The target is a bacterial protein containing a class II aminoacyl-tRNA synthetase domain.

Target sequence: MKTLEISLPKINSNIPRLKFSEALEILRNEYSKTELEGDLDPEGEKLICKYAKEKLGSEFLFLTHYPRRKRPMYTMPCGEEETHSFDLLFRGLEITTGGQRIHNYAMLLENIRYKGLSPENYEGYTNTFKYGMPPHGGLAIGLERLTAQLLGLANVRETSLFPRDRTRLIP

Starting nanobody, numbered sequentially along the chain: QVQLVESGGGLVQPGGRLRLSCAASGFTFGIIMMQWYRQSPGTERELVAAIMVANGTTDYGDSVKGRFTISRDNAKTTVYLEMNSLKPEDTATYYCSADRGFRQYWGRGTQVTVSS

Predicted structure:
Amino acid sequence: MKTLEISLPKINSNIPRLKFSEALEILRNEYSKTELEGDLDPEGEKLICKYAKEKLGSEFLFLTHYPRRKRPMYTMPCGEEETHSFDLLFRGLEITTGGQRIHNYAMLLENIRYKGLSPENYEGYTNTFKYGMPPHGGLAIGLERLTAQLLGLANVRETSLFPRDRTRLIP
Amino acid sequence: QVQLVESGGGLVQPGGRLRLSCAASGFTFGIIMMQWYRQSPGTERELVAAIMVANGTTDYGDSVKGRFTISRDNAKTTVYLEMNSLKPEDTATYYCSADRGFRQYWGRGTQVTVSS
């Protein structure tokens, strides 16, 4: 009989948060990982989650304030170089990405220019903001990614071997 | 897994033409914009062209306007860059990117070299 070794997470009431810039400093100082350009690679995600588990006591970690140049043009800026955007990491893998969208017309035009785009080409989109747009945002959770990480599996294909479909529709 | 794979790069003479392709896979929905960027050694990446998925609106960097055309295959999540009247200063690694939600995804790039 083969048994999967599964380590279920403890869920803390307070998930730790690091700015993306702070995560880069930790990766450089604690793990000698350099050469990252405004996003983490898979190794970086694993290492910063290792740090969070060992030093912050959590298998979950929010990384916040991602670089403005690395986010879509509709992402709300935070200062000159950052955004109100985030990733949630769990056991070395991004399971959620979210943030706030720009709702202010003038700010949207400025951010379109910041990304190297021509605002006049996007009037079909931007005109909806001229007359007021409420603050809005969102997030997405990858069900397959979350399930794989909860079960400690190496990839999403192994997760599909568990009988989600089999328990419901086994012939 | 979300993947972007560029192809079609190569060596071409000044005045020549190339067509780059970017095949997107692992996206179930929600791509809002796709872009081409380029980067020469020692420089920052620069936007070359962009296309809005929903309505096909295009945009171009000043240095390529009139020479390059971005387009998209409606049946697939594939984006193309037609490059005409190529110049030595167009030599760079060309990267495809896609905006979905609050994330920008990137390919590994394809090399374009314009030289005599």
């Amino acid at each position: 009989m083969k048994t999967l070794e599964i380590s279920l997470p403890k869920i803390n009431s307070n998930i730790p948060r690091l700015k993306f810039s702070e995560a880069l400093e930790i990766l450089r100082n604690e793990y000698s990982k350099t050469e990252l350009e405004g996003d983490l690679d898979p190794e970086g995600e694993k290492l910063i989650c290792k740090y969070a588990k060992e030093k912050l006591g959590s298998e979950f970690l929010f990384l916040t304030h991602y670089p403005r140049r690395k986010r879509p043009m509709y992402t709300m800026p935070c200062g000159e170089e950052e955004t109100h955007s985030f990733d949630l990491l769990f056991r070395g893998l991004e399971i959620t990405t979210g943030g706030q969208r720009i709702h202010n017309y003038a700010m949207l035009l400025e951010n379109i220019r910041y990304k190297g785009l021509s605002p006049e080409n996007y009037e079909g989109y931007t005109n909806t903001f001229k007359y007021g747009m409420p603050p809005h945002g969102g997030l997405a959770i990858g069900l397959e990614r979350l399930t794989a990480q909860l079960l400690g599996l190496a990839n999403v294909r192994e997760t599909s071997l568990f009988p989600r479909d089999r328990t419901r529709l086994i012939p | 897994q979300v993947q972007l794979v560029e192809s079609g790069g190569g060596l071409v003479q000044p005045g020549g033409r190339l067509r780059l392709s970017c095949a997107a896979s692992g996206f179930t929905f929600g791509i809002i914009m796709m872009q081409w960027y380029r980067q020469s050694p020692g420089t920052e990446r620069e936007l070359v062209a962009a296309i809005m998925v929903a309505n096909g609106t295009t945009d171009y960097g000043d240095s390529v306007k009139g020479r390059f055309t971005i387009s998209r295959d409606n049946a697939k999540t594939t984006v193309y860059l037609e490059m005409n009247s190529l110049k030595p200063e167009d030599t760079a690694t060309y990267y495809c990117s896609a905006d979905r939600g609050f994330r920008q995804y990137w390919g590994r790039g394809t090399q374009v070299t314009v030289s005599s």

The structures and binding effects described here may be plausible, but all are computed and none is measured.

## Trial 1: M52A/F102R

Binder M52, in CDR2, rests on target Y122. Binder F102, in CDR3, lies against target T75, G98 through R101, and G138, while its backbone hydrogen-bonds to R71. The double mutation is predicted to diminish binding greatly, and no reliable pose emerges. Shortening one hydrophobic side chain and charging another probably costs packing, though their effects cannot be separated.

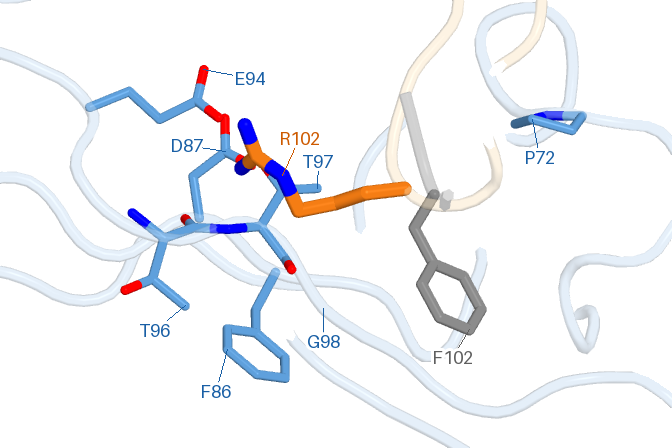
F102R overlaid on the earlier pose, with the old side chain gray, the new one orange, and target residues including P72, T97 and G98 blue. These views use one predicted model apiece and draw its polar contacts as dashes; a bond that most other predictions lack is treated as absent in the text.

## Trial 2: D59W/F102T

This trial pairs a smaller replacement for the binder's F102 ring with a mutation of D59, a CDR2 residue that touches target L117 and hydrogen-bonds to S118, N121 and Y122. The variant ranks far lower than the start and cannot be placed with confidence. Tryptophan likely disrupts the polar network, while threonine may be too small to replace the ring.

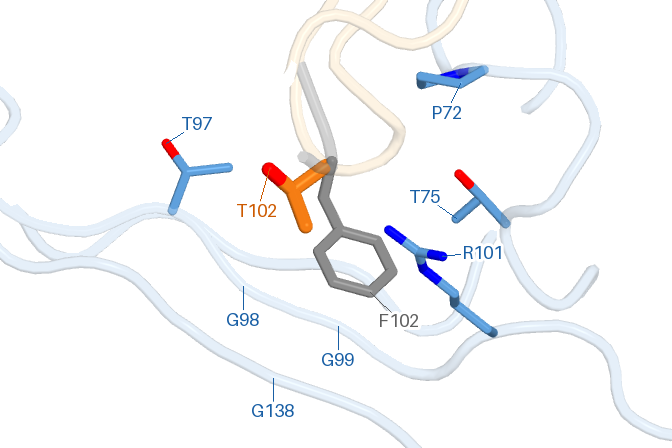
F102T overlaid on the earlier pose, near target T75, G98, G99 and G138.

## Trial 3: R103K

Binder R103, in CDR3, forms salt bridges with target D39 and E94 but sits near the positive R71. With lysine, predicted binding is about the same, and the start remains the running best. K103 pairs with target D87 and E94, so exchanging one acidic partner for another appears to be an even trade.

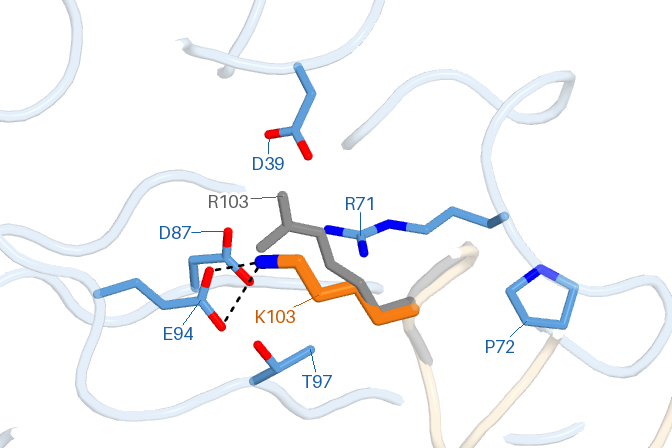
R103K among target D39, R71, D87 and E94.

## Trial 4: R103Y/Q104W

Aromatic residues replace the binder's salt-bridging R103 and its neighbor Q104, which only grazes target R69 through P72 and K115. The pair is computed to be highly unfavorable, with no dependable pose. Losing the positive charge beside target E94 is a plausible cause, as is the added bulk.

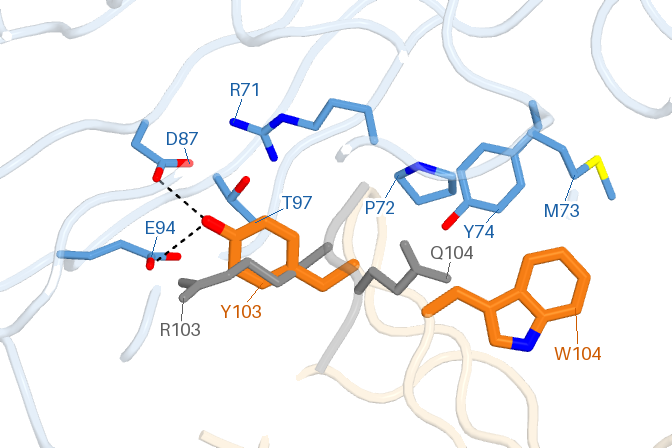
R103Y/Q104W beside target R71, P72, D87 and E94.

## Trial 5: D59Y/Q104E

Tyrosine replaces binder D59, the hydrogen-bond partner of target S118, N121 and Y122, while the lightly engaged binder Q104 becomes acidic. These mutations are predicted to destabilize the complex severely. The pose is too uncertain to show new contacts, but a phenol ring is unlikely to reproduce the bonding of a compact carboxylate.

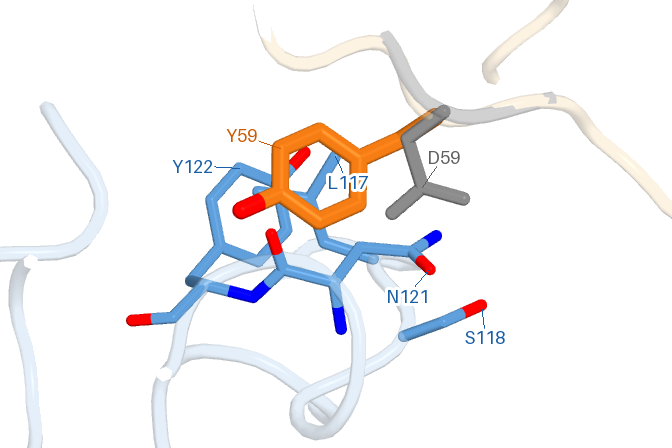
D59Y overlaid on the earlier pose, with target L117, S118, N121 and Y122.

## Trial 6: M33Q

Binder M33, in CDR1, leans against target L117 and Y122. Glutamine is predicted to boost binding, and this variant becomes the running best.

Q33 still touches target Y122 and now hydrogen-bonds to it, as binder D59 gives up that bond. Binder M52 gains contact with target Y125, and binder R45 no longer sits near the like-charged target K70. Glutamine probably suits the site because it offers roughly methionine's reach with a polar tip, matching a tyrosine that has both a ring and a hydroxyl.

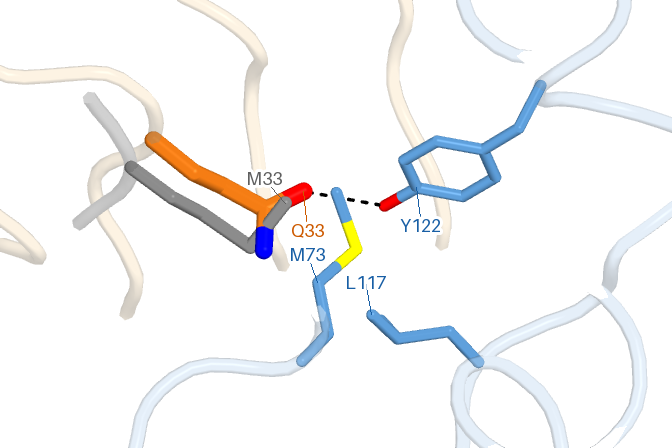
M33Q with target M73, L117 and Y122.

## Trial 7: D59T/Q104E

In the running best, binder D59 still hydrogen-bonds to target S118 and N121, and binder Q104 brushes target K70 and K115. Predicted binding is much weaker after the two mutations.

The pose shifts. T59 bonds to the backbone of target N121 but not to S118, and binder Q33 and M52 lose target Y122. E104 gains a salt bridge with target K115, which apparently cannot repay these losses.

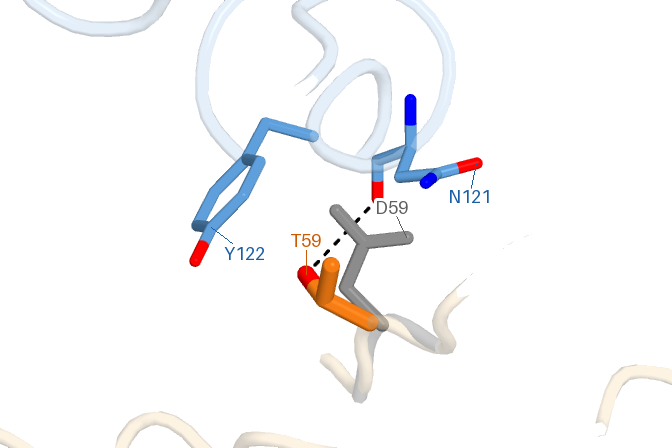
D59T near target N121 and Y122, with the earlier binder overlaid on the variant's pose.

## Trial 8: D59K

Here binder D59 changes alone, reversing the charge that faces target S118 and N121. The variant ranks far lower and has no credible pose. Aspartate can accept hydrogen bonds from backbone and side-chain donors, whereas lysine is longer and only donates, so it probably cannot engage this loop in the same way.

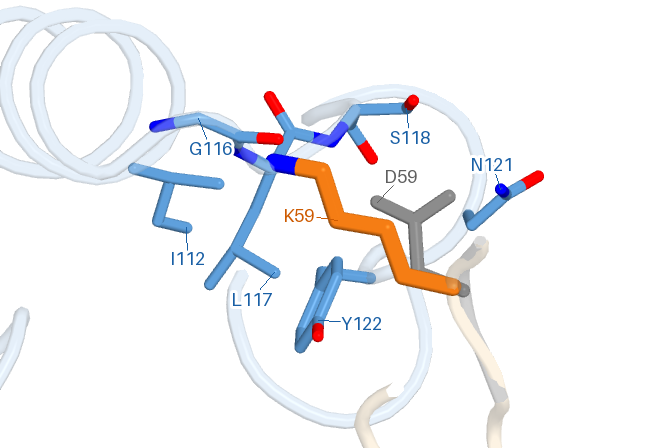
D59K overlaid on the earlier pose, near target L117, S118, N121 and Y122.

## Trial 9: G101R

Binder G101, in CDR3, hydrogen-bonds through its backbone to target Y74. Arginine here is computed to be unfavorable. The backbone bond survives and the new side chain reaches target A140, but binder F102 loses target T75 and Q100 while gaining L139. Adding a side chain seems to disturb the seating of the neighboring ring.

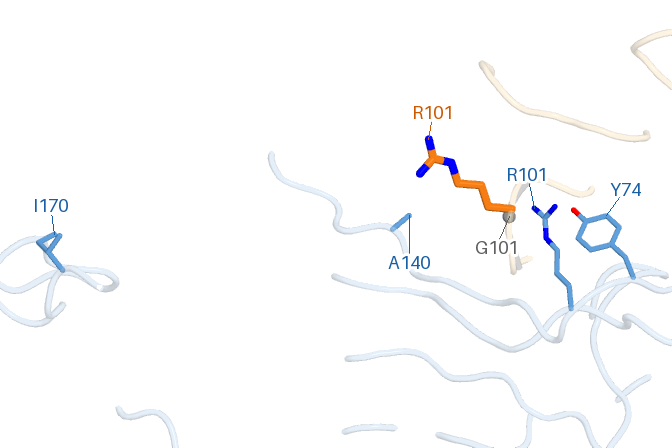
Binder mutation G101R with target Y74, R101, A140 and I170.

## Trial 10: T58Y/R103K

Binder T58, in CDR2, scarcely reaches target N121. Binder R103 now pairs with target E94, touches T97 and lies near the positive R145. Together the mutations are predicted to stabilize the complex, and both join M33Q in the running best.

K103 bridges to target D87 and E94, with R71 as its nearby like charge, while Y58 remains at the margin. The added salt bridge may help, but R103K alone was neutral in the starting design, so neither mutation can be given the credit.

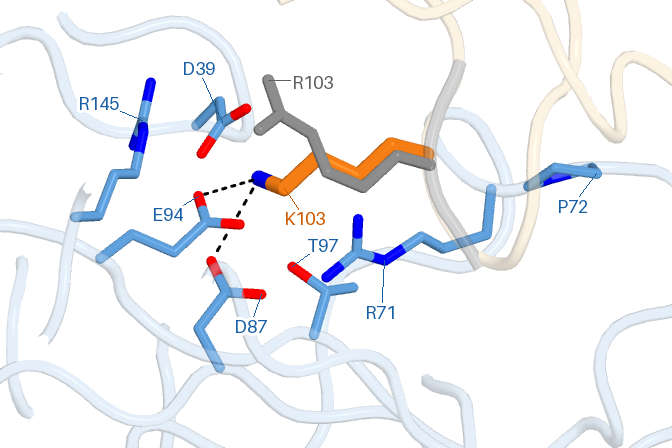
R103K with target R71, D87, E94, T97 and R145.

## Trial 11: M52I/T57Y

In CDR2, binder M52 contacts target M73, Y122 and Y125, and binder T57 also touches Y122. The variant ranks lower than the running best. I52 keeps both tyrosines but loses target M73, and Y57 meets target G124 instead of Y122. Branched isoleucine may lack methionine's reach, although the change at 57 could equally be responsible.

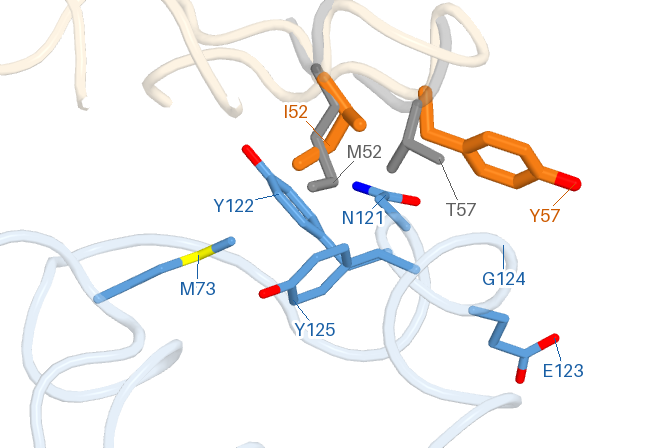
M52I/T57Y against target M73, Y122, G124 and Y125.

## Trial 12: Q33Y/K103H

Binder Q33 touches target M73 and hydrogen-bonds to Y122, while binder K103 pairs with target D87 and E94. Replacing both is predicted to diminish binding sharply, leaving the pose unresolved. Tyrosine may crowd the glutamine's site, and histidine, being shorter and mostly neutral, is likely a poor substitute for lysine.

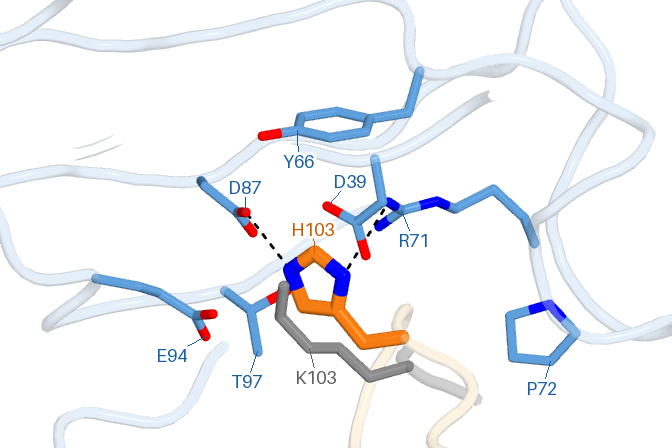
K103H near target R71, D87, E94 and T97.

## Trial 13: D99W/F102Y

Binder D99, in CDR3, touches target P72, and binder F102 lies over the target strand containing G98 and G99. Enlarging both is computed to be strongly unfavorable, and no trustworthy pose results. Glycines let a ring approach the backbone closely, so even an added hydroxyl might not fit, but the tryptophan could also account for the result.

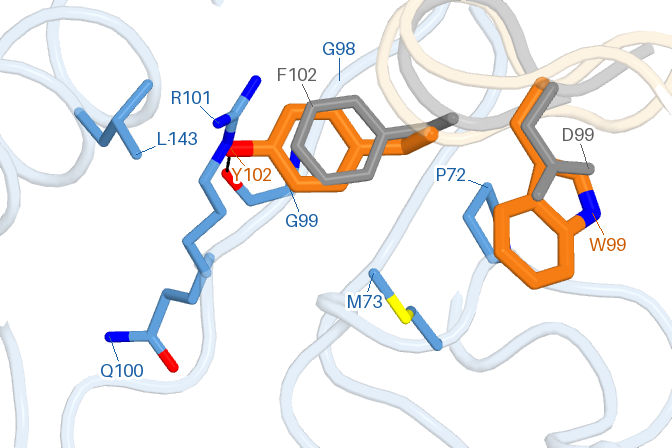
D99W/F102Y with target P72, M73 and G98 through R101.

## Trial 14: D99A/G101Y

Binder D99, beside target P72, is trimmed, while binder G101, the backbone partner of target Y74, acquires a ring. Predicted binding is far weaker, and the binder's placement is uncertain. Together with G101R, this suggests that position 101 tolerates bulk poorly, although D99A may contribute.

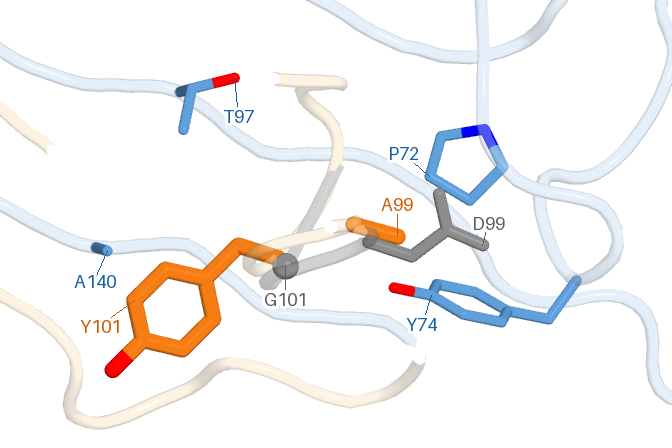
D99A/G101Y with target P72, Y74, T97 and A140.

## Trial 15: I32A/K103N

Binder I32, in CDR1, rests against target Y74, and binder K103 supplies the charge facing target D87 and E94. This pair is predicted to destabilize the complex greatly.

In a shifted pose, A32 has no consistent contact and binder Q33 loses target Y122. N103 hydrogen-bonds to target R71, E94 and T97, but these bonds seem unable to make up for the lost salt bridges and packing.

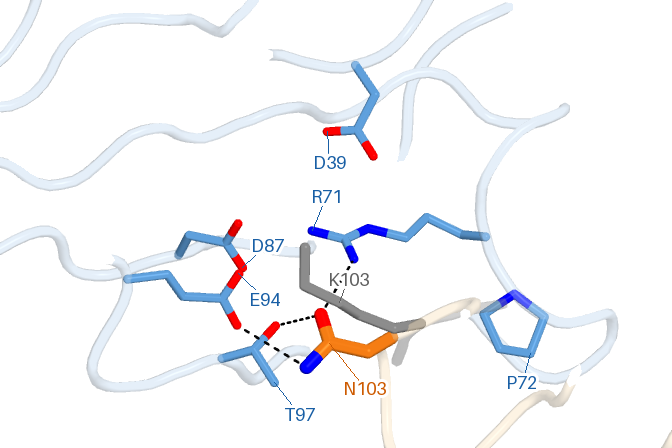
K103N among target R71, D87, E94 and T97.

## Trial 16: I32E/Q104M

Binder I32, against target Y74, becomes acidic, and binder Q104, which only skims target K70 and K115, becomes hydrophobic. The variant ranks higher, and both mutations enter the running best.

E32 keeps the Y74 contact and adds a salt bridge to target R101. M104 settles along target K70, R71 and P72, and binder D99 also reaches Y74. Glutamate can pack with its stem while pairing its charge, and methionine can fit the nonpolar parts of a charged loop. Either or both may explain the gain.

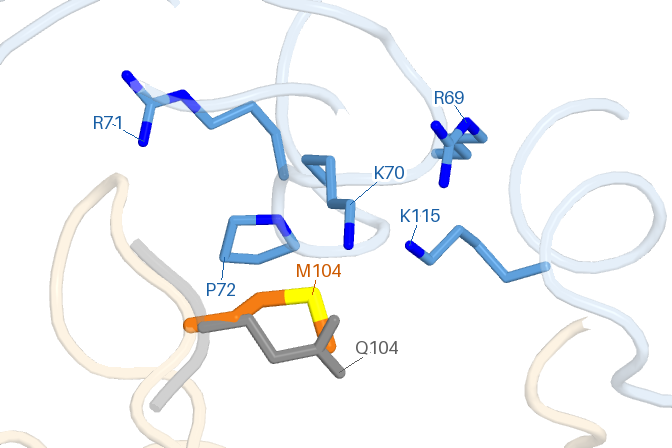
Q104M beside target K70, R71, P72 and K115.

## Trial 17: D59Y

Binder D59 touches target L117 and hydrogen-bonds to S118 and N121. Tyrosine, now tried alone, is predicted to diminish binding greatly. Y59 lies against target Y122 without those bonds, and binder Q33, L47 and M52 each lose an interaction. As with the other replacements here, the likely problem is the loss of a short, charged hydrogen-bond acceptor.

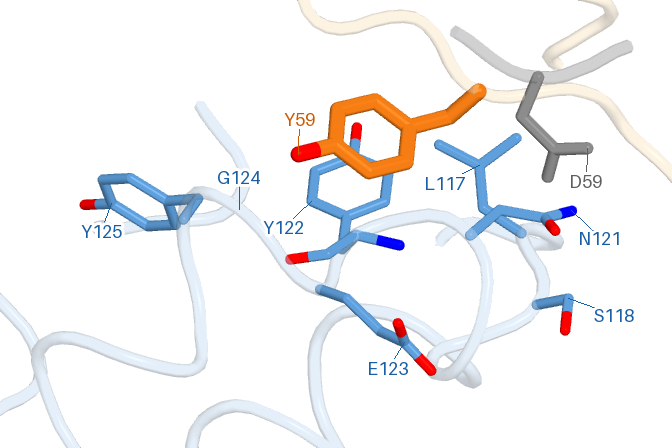
D59Y with target L117, S118, N121 and Y122.

## Trial 18: F27I

Binder F27, in CDR1, makes no lasting contact with the target. Predicted binding is essentially unchanged with isoleucine, and the mutation is not kept. I27 is similarly unengaged, which probably explains the indifference, although binder D59 loses its contact with target L117.

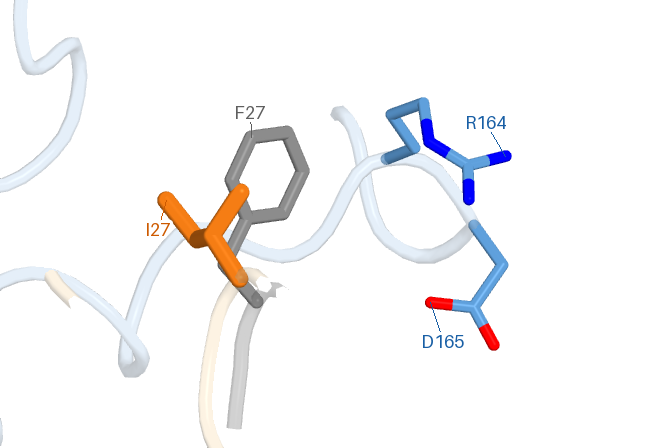
F27I with target R164 and D165.

## The final design

The best design overall comes from trial 16. It carries I32E/M33Q/T58Y/R103K/Q104M, ranks far higher than the start, and has a confidently predicted interface.

Final sequence: QVQLVESGGGLVQPGGRLRLSCAASGFTFGIEQMQWYRQSPGTERELVAAIMVANGTYDYGDSVKGRFTISRDNAKTTVYLEMNSLKPEDTATYYCSADRGFKMYWGRGTQVTVSS

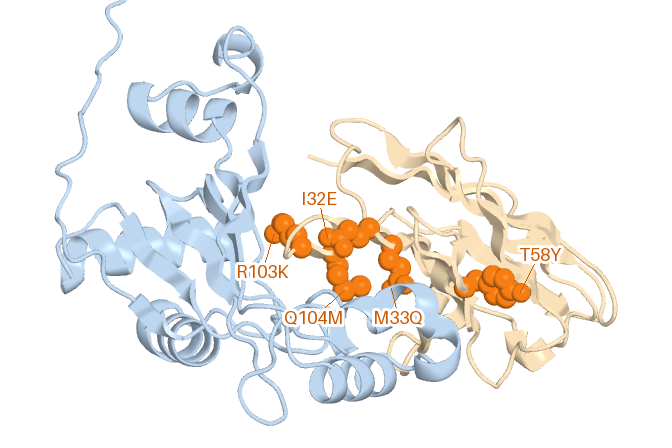
The final complex, with the target pale blue, the binder pale orange and side chains that differ from the start as orange spheres.

In the binder's CDR3, the predictions favor glycine at 101, phenylalanine at 102 against the target's G98 and G99, and a positive side chain at 103 near target E94. In CDR2, they favor aspartate at 59 for target S118 and N121 and, less certainly, a flexible hydrophobic residue at 52. In CDR1, glutamine at 33 suits target Y122. Glutamate at 32, facing target R101, and methionine at 104, along target K70 through P72, are favored as a pair, as are tyrosine at 58 and lysine at 103.

The clearest changes to avoid are replacing binder D59 and adding bulk at 101. Every variant that replaces F102 or removes the charge at 103 also ranks far lower, though each carries a second mutation. Overall, the predictions favor adding contacts around these anchors while leaving their hydrogen bonds, charge pairing and packing in place.